# Designing a minibinder against a bacterial PIN domain, mutation by mutation

Asp71 gives this site its character. It is an acid on a helix of the target, with greasy Phe70 and Leu74 close by. The helices also offer Leu45 and the polar residues Gln42, Asp46, Gln49, Asn50 and Ser53, and a loop from Val77 to Leu81 completes the surface. A binder here has to satisfy a charge and cover nonpolar patches at the same time.

The target is a PIN domain-containing protein from bacteria; PIN domains are best known as RNA-cutting enzymes. Nobody has measured binding here: the structures and the effects of every mutation are a prediction model's output.

Target sequence: MIVPGRFVLDTNVIVSGVLQPESAPRRAMLEAQQRGQLLASQDTLDELQNVLSRSRFDRLASAAKRAQLFDEYLANVELILVVSPIRACRDPRDDKFLALAYDGRADALITGDDDLLALHPFHGIAILSPTDYLEKP

The starting design is an 81-residue minibinder that meets the target mainly through strands 6, 7 and 8 and its final loop.

Starting design: MVKVVKAERKDDVFVFTYSDGVKLTVDWNRREAYSSNPDDVVKVYAEPGVLKVALPRNGVLIILMQFRDGELVAVAYLPER

Predicted complex (target, then binder):
């Protein structure tokens, strides 16, 4: 059986994936898109758009290019209505990724955040670093 | 900064309320939109699963829609940046 492919990426993995072409986050994002479906929610899209709009990324890509990359990301996600009240993270702002993974029936959450990684496995959902994801696809 | 502060679905339309009190009504099936300000010229740009609605003073609103078996099952909205 081919490994099923419903994936959540945290904001930093996506930002690195779209802006840094030779990074482990980039490779993990491309592999996840090839093998399956990236998931998103209102809350995770709000955070991604806010982070990608920050001027500190001007050196990597213009604001116009970053807006284009965000639009391309939007075109490739499945939008999930998140309803489950998940509260598991030390930083409650990270709960949105777990709630998305739970309601979206994700197979994996891909993140470099040690606080999220420490929750692996979460209700049968793998929580993996980009490097670990790439070693196990 | 003018932003959406309320979003609701009524029958076959979305109604977005902005912080300045403007209400944007969007008929997603007809791909039409109307502003509560009669002086607004509203433009709608449609792609599969996405509507972009341009208001003169409130900017462009991106409306992402997820369908499953022809039924609308999720909606998100974001300002275009």
């Amino acid at each position: 059986m081919i490994v099923p492919g419903r994936f959540v990426l945290d904001t930093n993995v996506i930002v690195s994936g779209v802006l840094q072409p030779e990074s482990a986050p980039r490779r993990a994002m491309l592999e996840a898109q090839q093998r399956g479906q990236l998931l998103a929610s209102q809350d995770t899209l709000d955070e991604l758009q806010n982070v990608l709009s920050r001027s500190r990324f001007d050196r990597l890509a213009s604001a116009a290019k970053r807006a284009q990359l965000f639009d391309e990301y939007l075109a490739n996600v499945e939008l999930i209505l998140v309803v489950s009240p998940i509260r598991a993270c030390r930083d409650p702002r990270d709960d949105k990724f777990l709630a998305l993974a739970y309601d979206g029936r994700a197979d994996a959450l891909i993140t470099g955040d040690d606080d999220l990684l420490a929750l692996h496995p979460f209700h049968g959902i793998a929580i993996l670093s980009p490097t670990d994801y790439l070693e196990k696809p | 900064m003018v932003k959406v502060v309320k979003a609701e679905r009524k029958d076959d339309v979305f109604v977005f309320t902005y912080s300045d009190g403007v209400k944007l009504t969007v008929d997603w099936n007809r791909r039409e939109a109307y502003s509560s300000n009669p002086d607004d010229v509203v433009k709608v740009y449609a792609e599969p699963g996405v509507l972009k609605v341009a208001l003169p003073r409130n900017g462009v609103l991106i409306i992402l829609m997820q369908f499953r078996d022809g039924e609308l099952v999720a909606v998100a909205y974001l300002p275009e940046r």

Its Lys52 forms a salt bridge with the target's Asp71, Leu64 and Gln66 cover Leu79, and Leu78 sits among Leu45, Asp46, Gln49, Phe70 and Leu74. Each variant below is compared with the running best, which at first is this design.

1. What do leucine 64 to phenylalanine and glutamine 66 to leucine do together on strand 7? Prediction: the pair comes out far behind, and the starting design remains the running best. Leu64 packs against the target's Leu79, while the side chain of Gln66 hydrogen-bonds to that residue's backbone. In the variant, the model cannot place either residue with confidence. Leucine has no polar group to replace glutamine's hydrogen bond, which may contribute, but the two mutations are not separated.

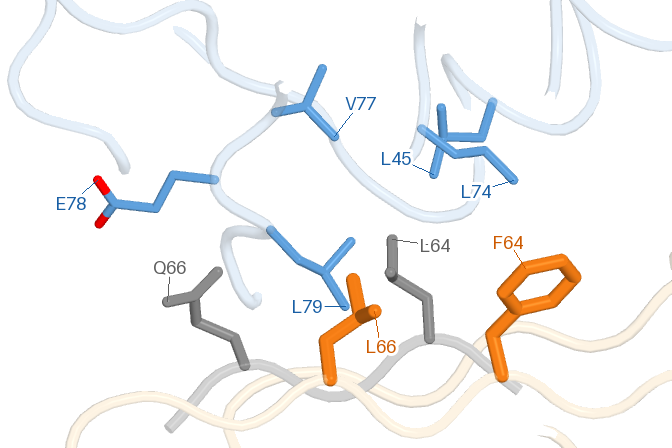
Leucine 64 to phenylalanine and glutamine 66 to leucine, old side chains in gray and new ones in orange, near the target's Leu45, Leu74, Val77, Glu78 and Leu79 in blue. Dashes in these pictures mark polar contacts in a single prediction; the discussion ignores those that don't recur across predictions.

2. How does the design respond to arginine 9 to lysine on strand 1 with valine 60 to tryptophan on strand 7? Prediction: this variant is computed to be strongly unfavorable, so the running best is unchanged. Neither position has a steady target contact before or after. The visible change is at the binder's Leu64, which leaves Leu79 for Leu74. The contacts do not explain so large a drop.

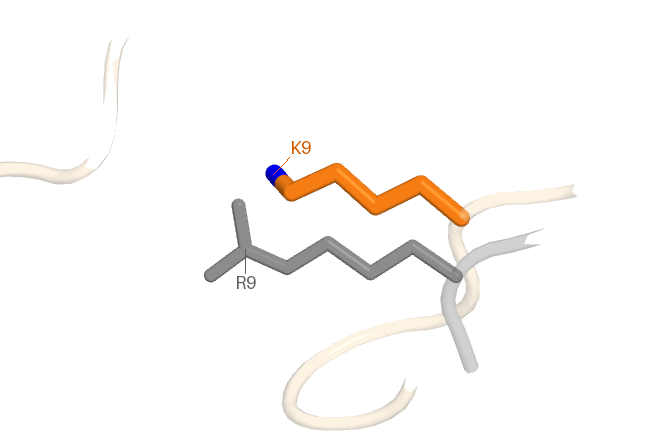
Arginine 9 to lysine, with no target residue close enough to be drawn.

3. Can strand 6 take lysine 52 to glutamate while strand 7 takes isoleucine 62 to alanine? Prediction: far behind, and not carried forward. Lys52 pairs its positive charge with the target's Asp71; glutamate would bring a negative charge to the same acid, a likely source of repulsion. Ile62 makes only light contact with Asp71 and Leu74, and alanine is smaller still. The model finds no dependable placement for the variant, and the two effects cannot be told apart.

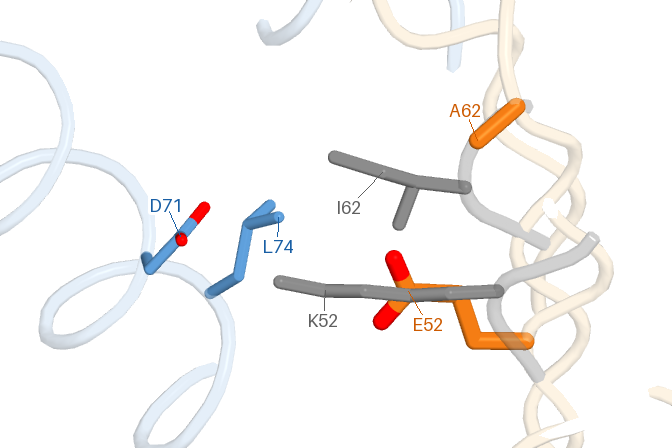
Lysine 52 to glutamate and isoleucine 62 to alanine, near the target's Asp71 and Leu74.

4. What if lysine 52 becomes arginine and leucine 78, on strand 8, becomes alanine? Prediction: the variant falls far short of the running best, which stays in place. Arginine keeps the positive charge that faces Asp71. Alanine, though, is much smaller than the leucine that touches Leu45, Asp46, Gln49, Phe70 and Leu74, so lost nonpolar coverage is a plausible reason. Because the mutations came together, that remains an inference.

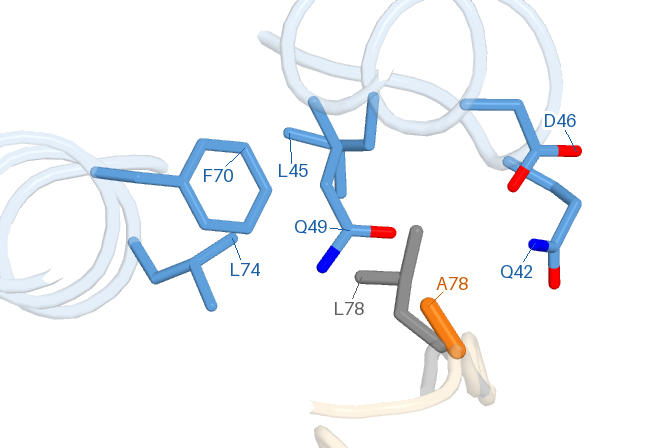
Leucine 78 to alanine, near the target's Gln42, Leu45, Asp46, Gln49, Phe70 and Leu74.

5. Do leucine 64 to isoleucine and alanine 76 to glutamate suit the neighboring strands 7 and 8? Prediction: computed to be highly unfavorable, leaving the running best as it was. Isoleucine is a mild swap for the leucine on Leu79. Ala76 is small and sits against the target's Gln42 and Leu79, where glutamate adds both bulk and charge. That may be the harder change to absorb, but neither new residue is placed reliably and no variant isolates it.

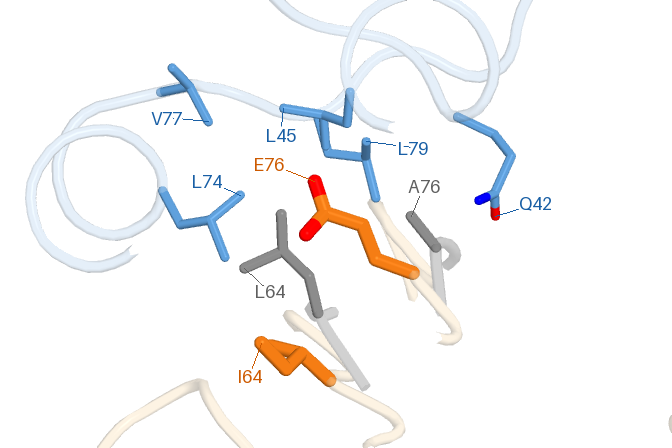
Alanine 76 to glutamate and leucine 64 to isoleucine, near the target's Gln42, Leu45, Leu74, Val77 and Leu79.

6. How much changes with arginine 68 to lysine and tyrosine 77 to phenylalanine? Prediction: a great deal, and for the worse; the variant is dropped. Arg68 has no steady target contact at this stage. Tyr77 touches Gln42 and hydrogen-bonds to it through the binder's backbone, which phenylalanine does not remove in itself. Both mutations look conservative, and the contacts offer no clear reason for the loss of a reliable pose.

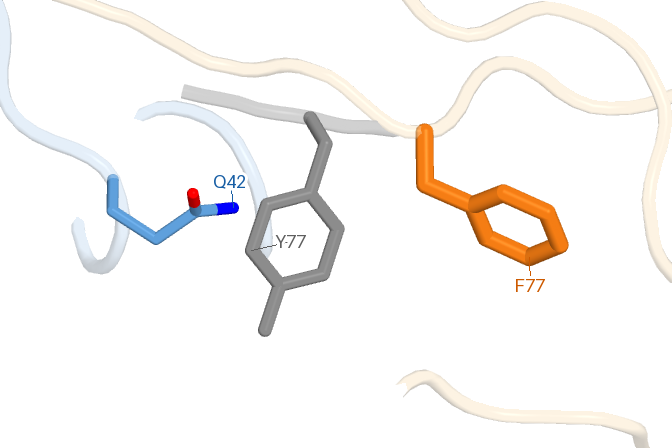
Tyrosine 77 to phenylalanine, near the target's Gln42.

7. Is there room on strand 8 for alanine 74 to valine and leucine 78 to phenylalanine? Prediction: the pair lands far behind the running best, which is kept. Ala74 lies against Leu79, Ile80 and Leu81 of the target loop, and Leu78 covers the helical patch around Leu45 and Phe70. Both replacements are nonpolar but larger, so crowding is possible. The model gives no trustworthy placement that would show which one matters.

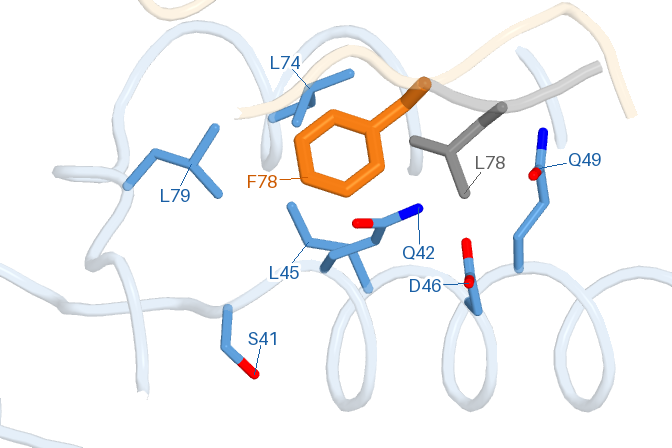
Leucine 78 to phenylalanine, near the target's Ser41, Gln42, Leu45, Asp46, Gln49, Leu74 and Leu79.

8. What do proline 56 to tyrosine on strand 6 and valine 60 to tryptophan on strand 7 bring? Prediction: the pair comes out ahead and becomes the new running best. Pro56 and Val60 had no steady target contact. Now Tyr56 hydrogen-bonds to Asp71, and Trp60 packs against Gln49 and Ser53. The binder also shifts, bringing Lys43 into a salt bridge with Asp71 and Tyr45 against Ala75, while a few strand 8 contacts are lost. New polar and aromatic contacts probably help, though the credit is shared.

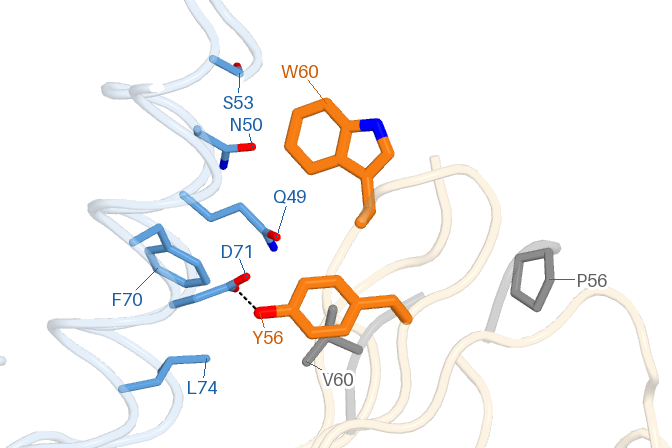
Valine 60 to tryptophan and proline 56 to tyrosine, near the target's Gln49, Asn50, Ser53, Phe70, Asp71 and Leu74.

9. Would tryptophan 60 to arginine and glutamine 66 to glutamate alter the balance on strand 7? Prediction: hardly at all; the variant is level with the running best and is not adopted. Arg60 still packs on Gln49 and swaps the contact with Ser53 for a hydrogen bond to Asn50. Glu66 keeps the hydrogen bond to the backbone of Leu79, even with the target's Glu78 nearby. The exchanged and retained contacts plausibly offset one another.

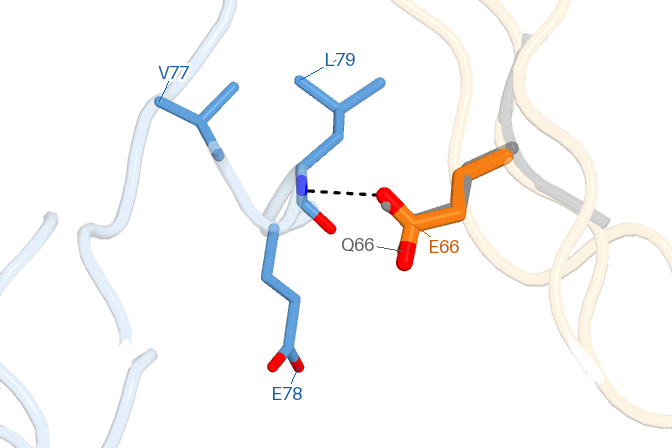
Glutamine 66 to glutamate, near the target's Val77, Glu78 and Leu79.

10. What follows from lysine 43 to aspartate on strand 5 and leucine 61 to histidine on strand 7? Prediction: a large loss, with the running best retained. Lys43's salt bridge with Asp71 disappears, since aspartate carries the same charge as the target's acid. Leu61 had packed on Phe70 and Leu74 and hydrogen-bonded to Gln49 through its backbone; His61 only grazes Gln49. Lost charge pairing and lost nonpolar contact could both contribute.

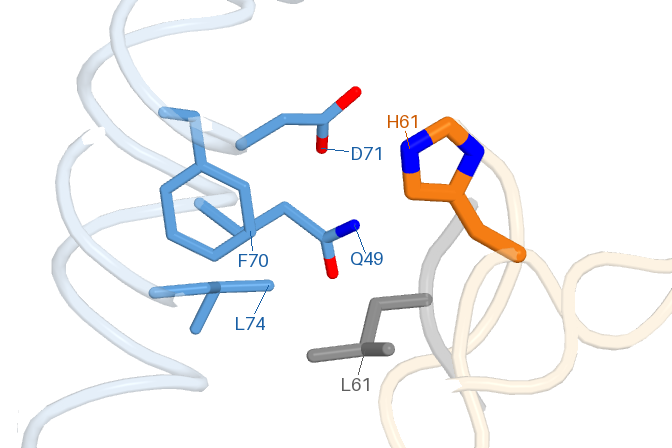
Leucine 61 to histidine, near the target's Gln49, Phe70, Asp71 and Leu74.

11. Can the design do with tyrosine 56 to asparagine and arginine 81 to valine? Prediction: this variant comes out far behind and goes no further. In the running best, Tyr56 hydrogen-bonds to Asp71 and Arg81 to Asn50. Asparagine is polar but smaller and not aromatic, while valine cannot hydrogen-bond through its side chain. Losing either anchor might hurt, but the model settles on no pose that would show which.

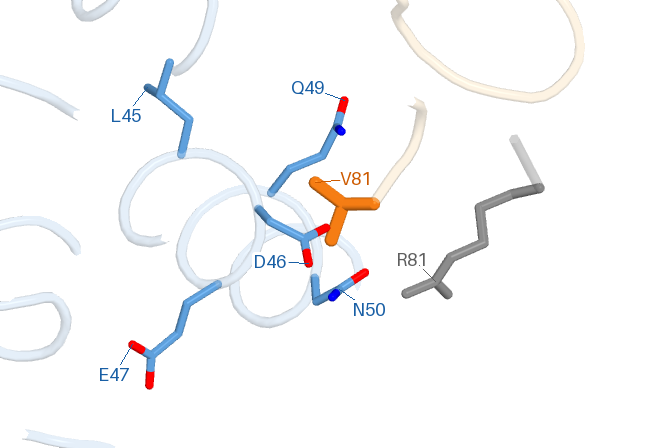
Arginine 81 to valine, near the target's Leu45, Asp46, Glu47, Gln49 and Asn50.

12. How do leucine 61 to tryptophan and leucine 64 to glutamate fare on strand 7? Prediction: computed to be very unfavorable, so the running best stands. Leu61 covers Phe70 and Leu74, and Leu64 covers Leu79. Tryptophan is nonpolar but far bulkier, whereas glutamate puts a charge against a greasy residue. The second mismatch is the plainer one, yet the pair cannot be split.

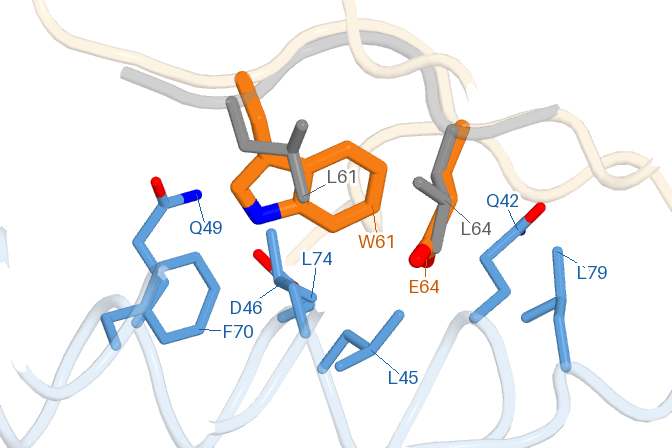
Leucine 61 to tryptophan and leucine 64 to glutamate, near the target's Gln42, Leu45, Asp46, Gln49, Phe70, Leu74 and Leu79.

13. What is the effect of aspartate 12 to glycine, in a loop, with leucine 64 to phenylalanine? Prediction: favorable, and the variant takes over as the running best. Position 12 has no steady target contact either way. Where Leu64 touched only Leu79, Phe64 reaches Leu45, Leu74, Val77 and Leu79, so its larger nonpolar ring probably helps. The same mutation failed in the first variant, beside a different partner and in an earlier design, so its benefit may depend on context.

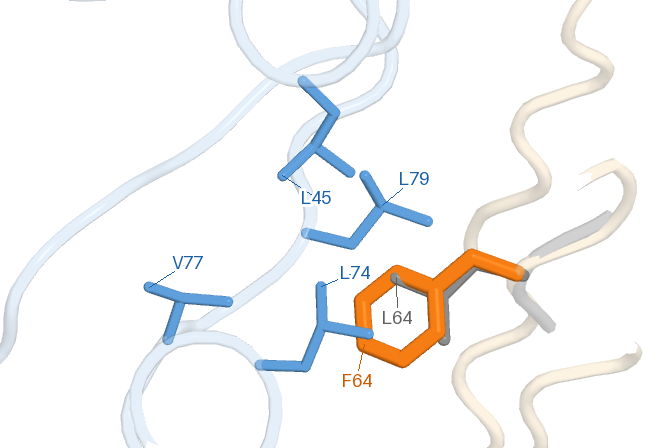
Leucine 64 to phenylalanine, near the target's Leu45, Leu74, Val77 and Leu79.

14. Do valine 73 to threonine and valine 75 to arginine matter on strand 8? Prediction: no real difference, and the running best is kept. Val73 lightly touches Leu81, a contact threonine loses. Position 75 only brushes Gln42 and Leu79, as valine or as arginine. With so little contact at stake, a flat result is unsurprising.

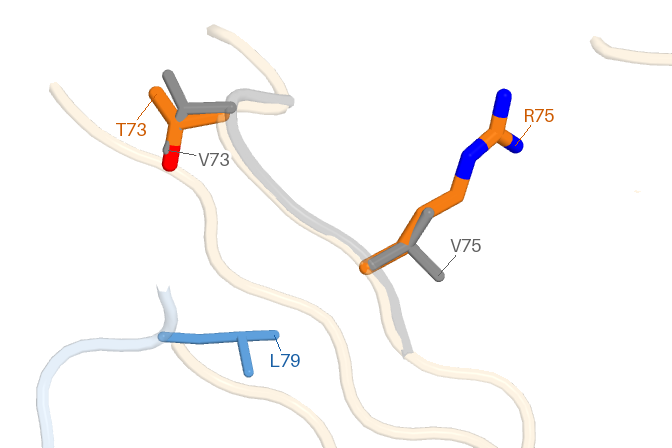
Valine 75 to arginine and valine 73 to threonine, near the target's Leu79.

15. Will lysine 43 to arginine and tyrosine 56 to histidine still serve Asp71? Prediction: the variant ties with the running best, which does not change. Arg43 keeps both the packing and the salt bridge, and His56 keeps a hydrogen bond to the acid. The binder's Tyr45 loses its own hydrogen bond to Asp71. Preserved charge and polarity likely account for the small net effect.

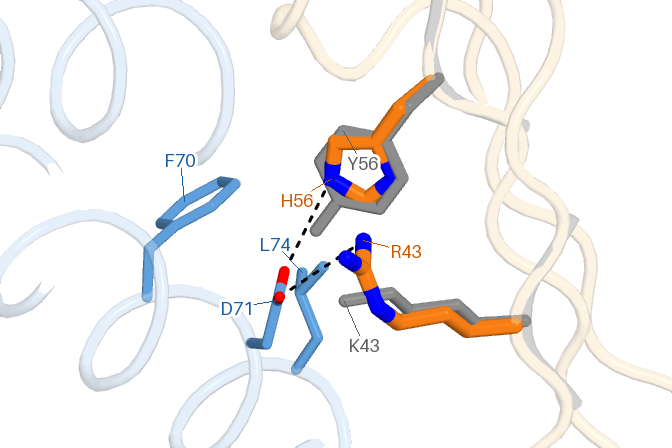
Tyrosine 56 to histidine and lysine 43 to arginine, near the target's Phe70, Asp71 and Leu74.

16. What becomes of the pose with tyrosine 56 to glutamine and leucine 61 to valine? Prediction: it changes altogether, and the variant is far behind, so it is set aside. Gln56 no longer meets Asp71, and Val61 loses Gln49, Phe70 and Leu74. Valine is nonpolar but smaller than leucine, and glutamine is polar but not aromatic. Either loss could contribute to the new placement.

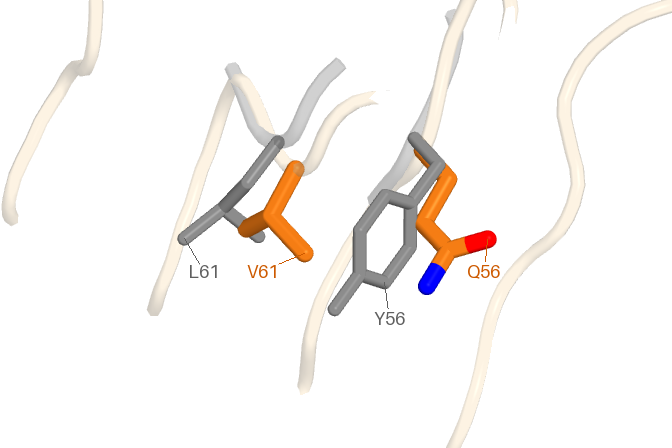
Leucine 61 to valine and tyrosine 56 to glutamine, with no target residue close enough to be drawn.

17. Where do arginine 68 to histidine and leucine 78 to phenylalanine leave the interface? Prediction: about even with the running best, which is not replaced. Arg68 gives up its salt bridge with the target's Glu78, and His68 finds no steady partner. Phe78 keeps Leu45 and Asp46 and adds Gln42, while the binder's Tyr56 now also packs on Phe70. Added aromatic contact may offset the lost charge pair.

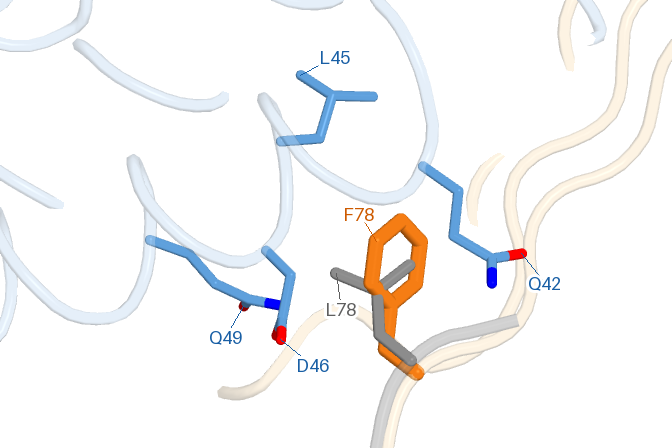
Leucine 78 to phenylalanine, near the target's Gln42, Leu45, Asp46 and Gln49.

The overall best is the variant from paragraph 13, carrying tyrosine 56, tryptophan 60, glycine 12 and phenylalanine 64. It is predicted to be far better than the starting design, with a confidently modelled interface.

Final design: MVKVVKAERKDGVFVFTYSDGVKLTVDWNRREAYSSNPDDVVKVYAEPGVLKVALYRNGWLIIFMQFRDGELVAVAYLPER

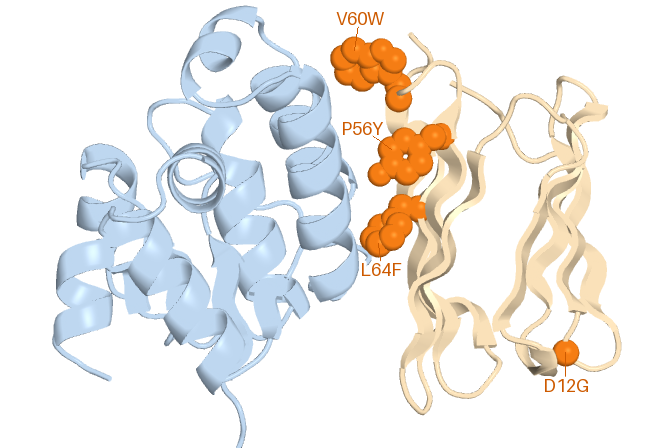
The whole final complex, target in pale blue and binder in pale orange, with the side chains that differ from the start shown as orange spheres.

## What this target wants from a binder

The predictions favor positive charge and hydrogen bonding around Asp71. Position 43 works as lysine or arginine, while aspartate appears in a failing pair. Position 56 does well as tyrosine and holds level as histidine; asparagine and glutamine both sit in failing pairs. Lysine 52 is worth keeping: in the final model its side chain hydrogen-bonds to the backbone of Leu74, Ala75 and Val77. Both of its replacements failed, though always in company.

The greasy surface calls for nonpolar side chains of the right size. Phenylalanine 64 spans Leu45, Leu74, Val77 and Leu79 in the best design, but its earlier failure warns against treating it as a universal fix. Leucine 61 is the safest choice against Phe70 and Leu74, since histidine, tryptophan and valine all appear in losing pairs. Position 78 wants a sizeable nonpolar residue: leucine serves, and phenylalanine is tolerated in the final background. Small alanines at 74 and 76 are best left alone.

Along the polar edge, position 60 can use tryptophan or arginine near Gln49, and position 66 needs a side chain that can hydrogen-bond to the backbone of Leu79, as glutamine and glutamate do. Arginine 81 offers a hydrogen bond to Asn50. Positions 73 and 75 appear more forgiving.

Above all, avoid negative charge facing Asp71, charge placed against Leu79 from position 64, and loss of the nonpolar cover over Phe70 and Leu74. Most of these mutations were tried in pairs, so the lessons are predictions to test one at a time.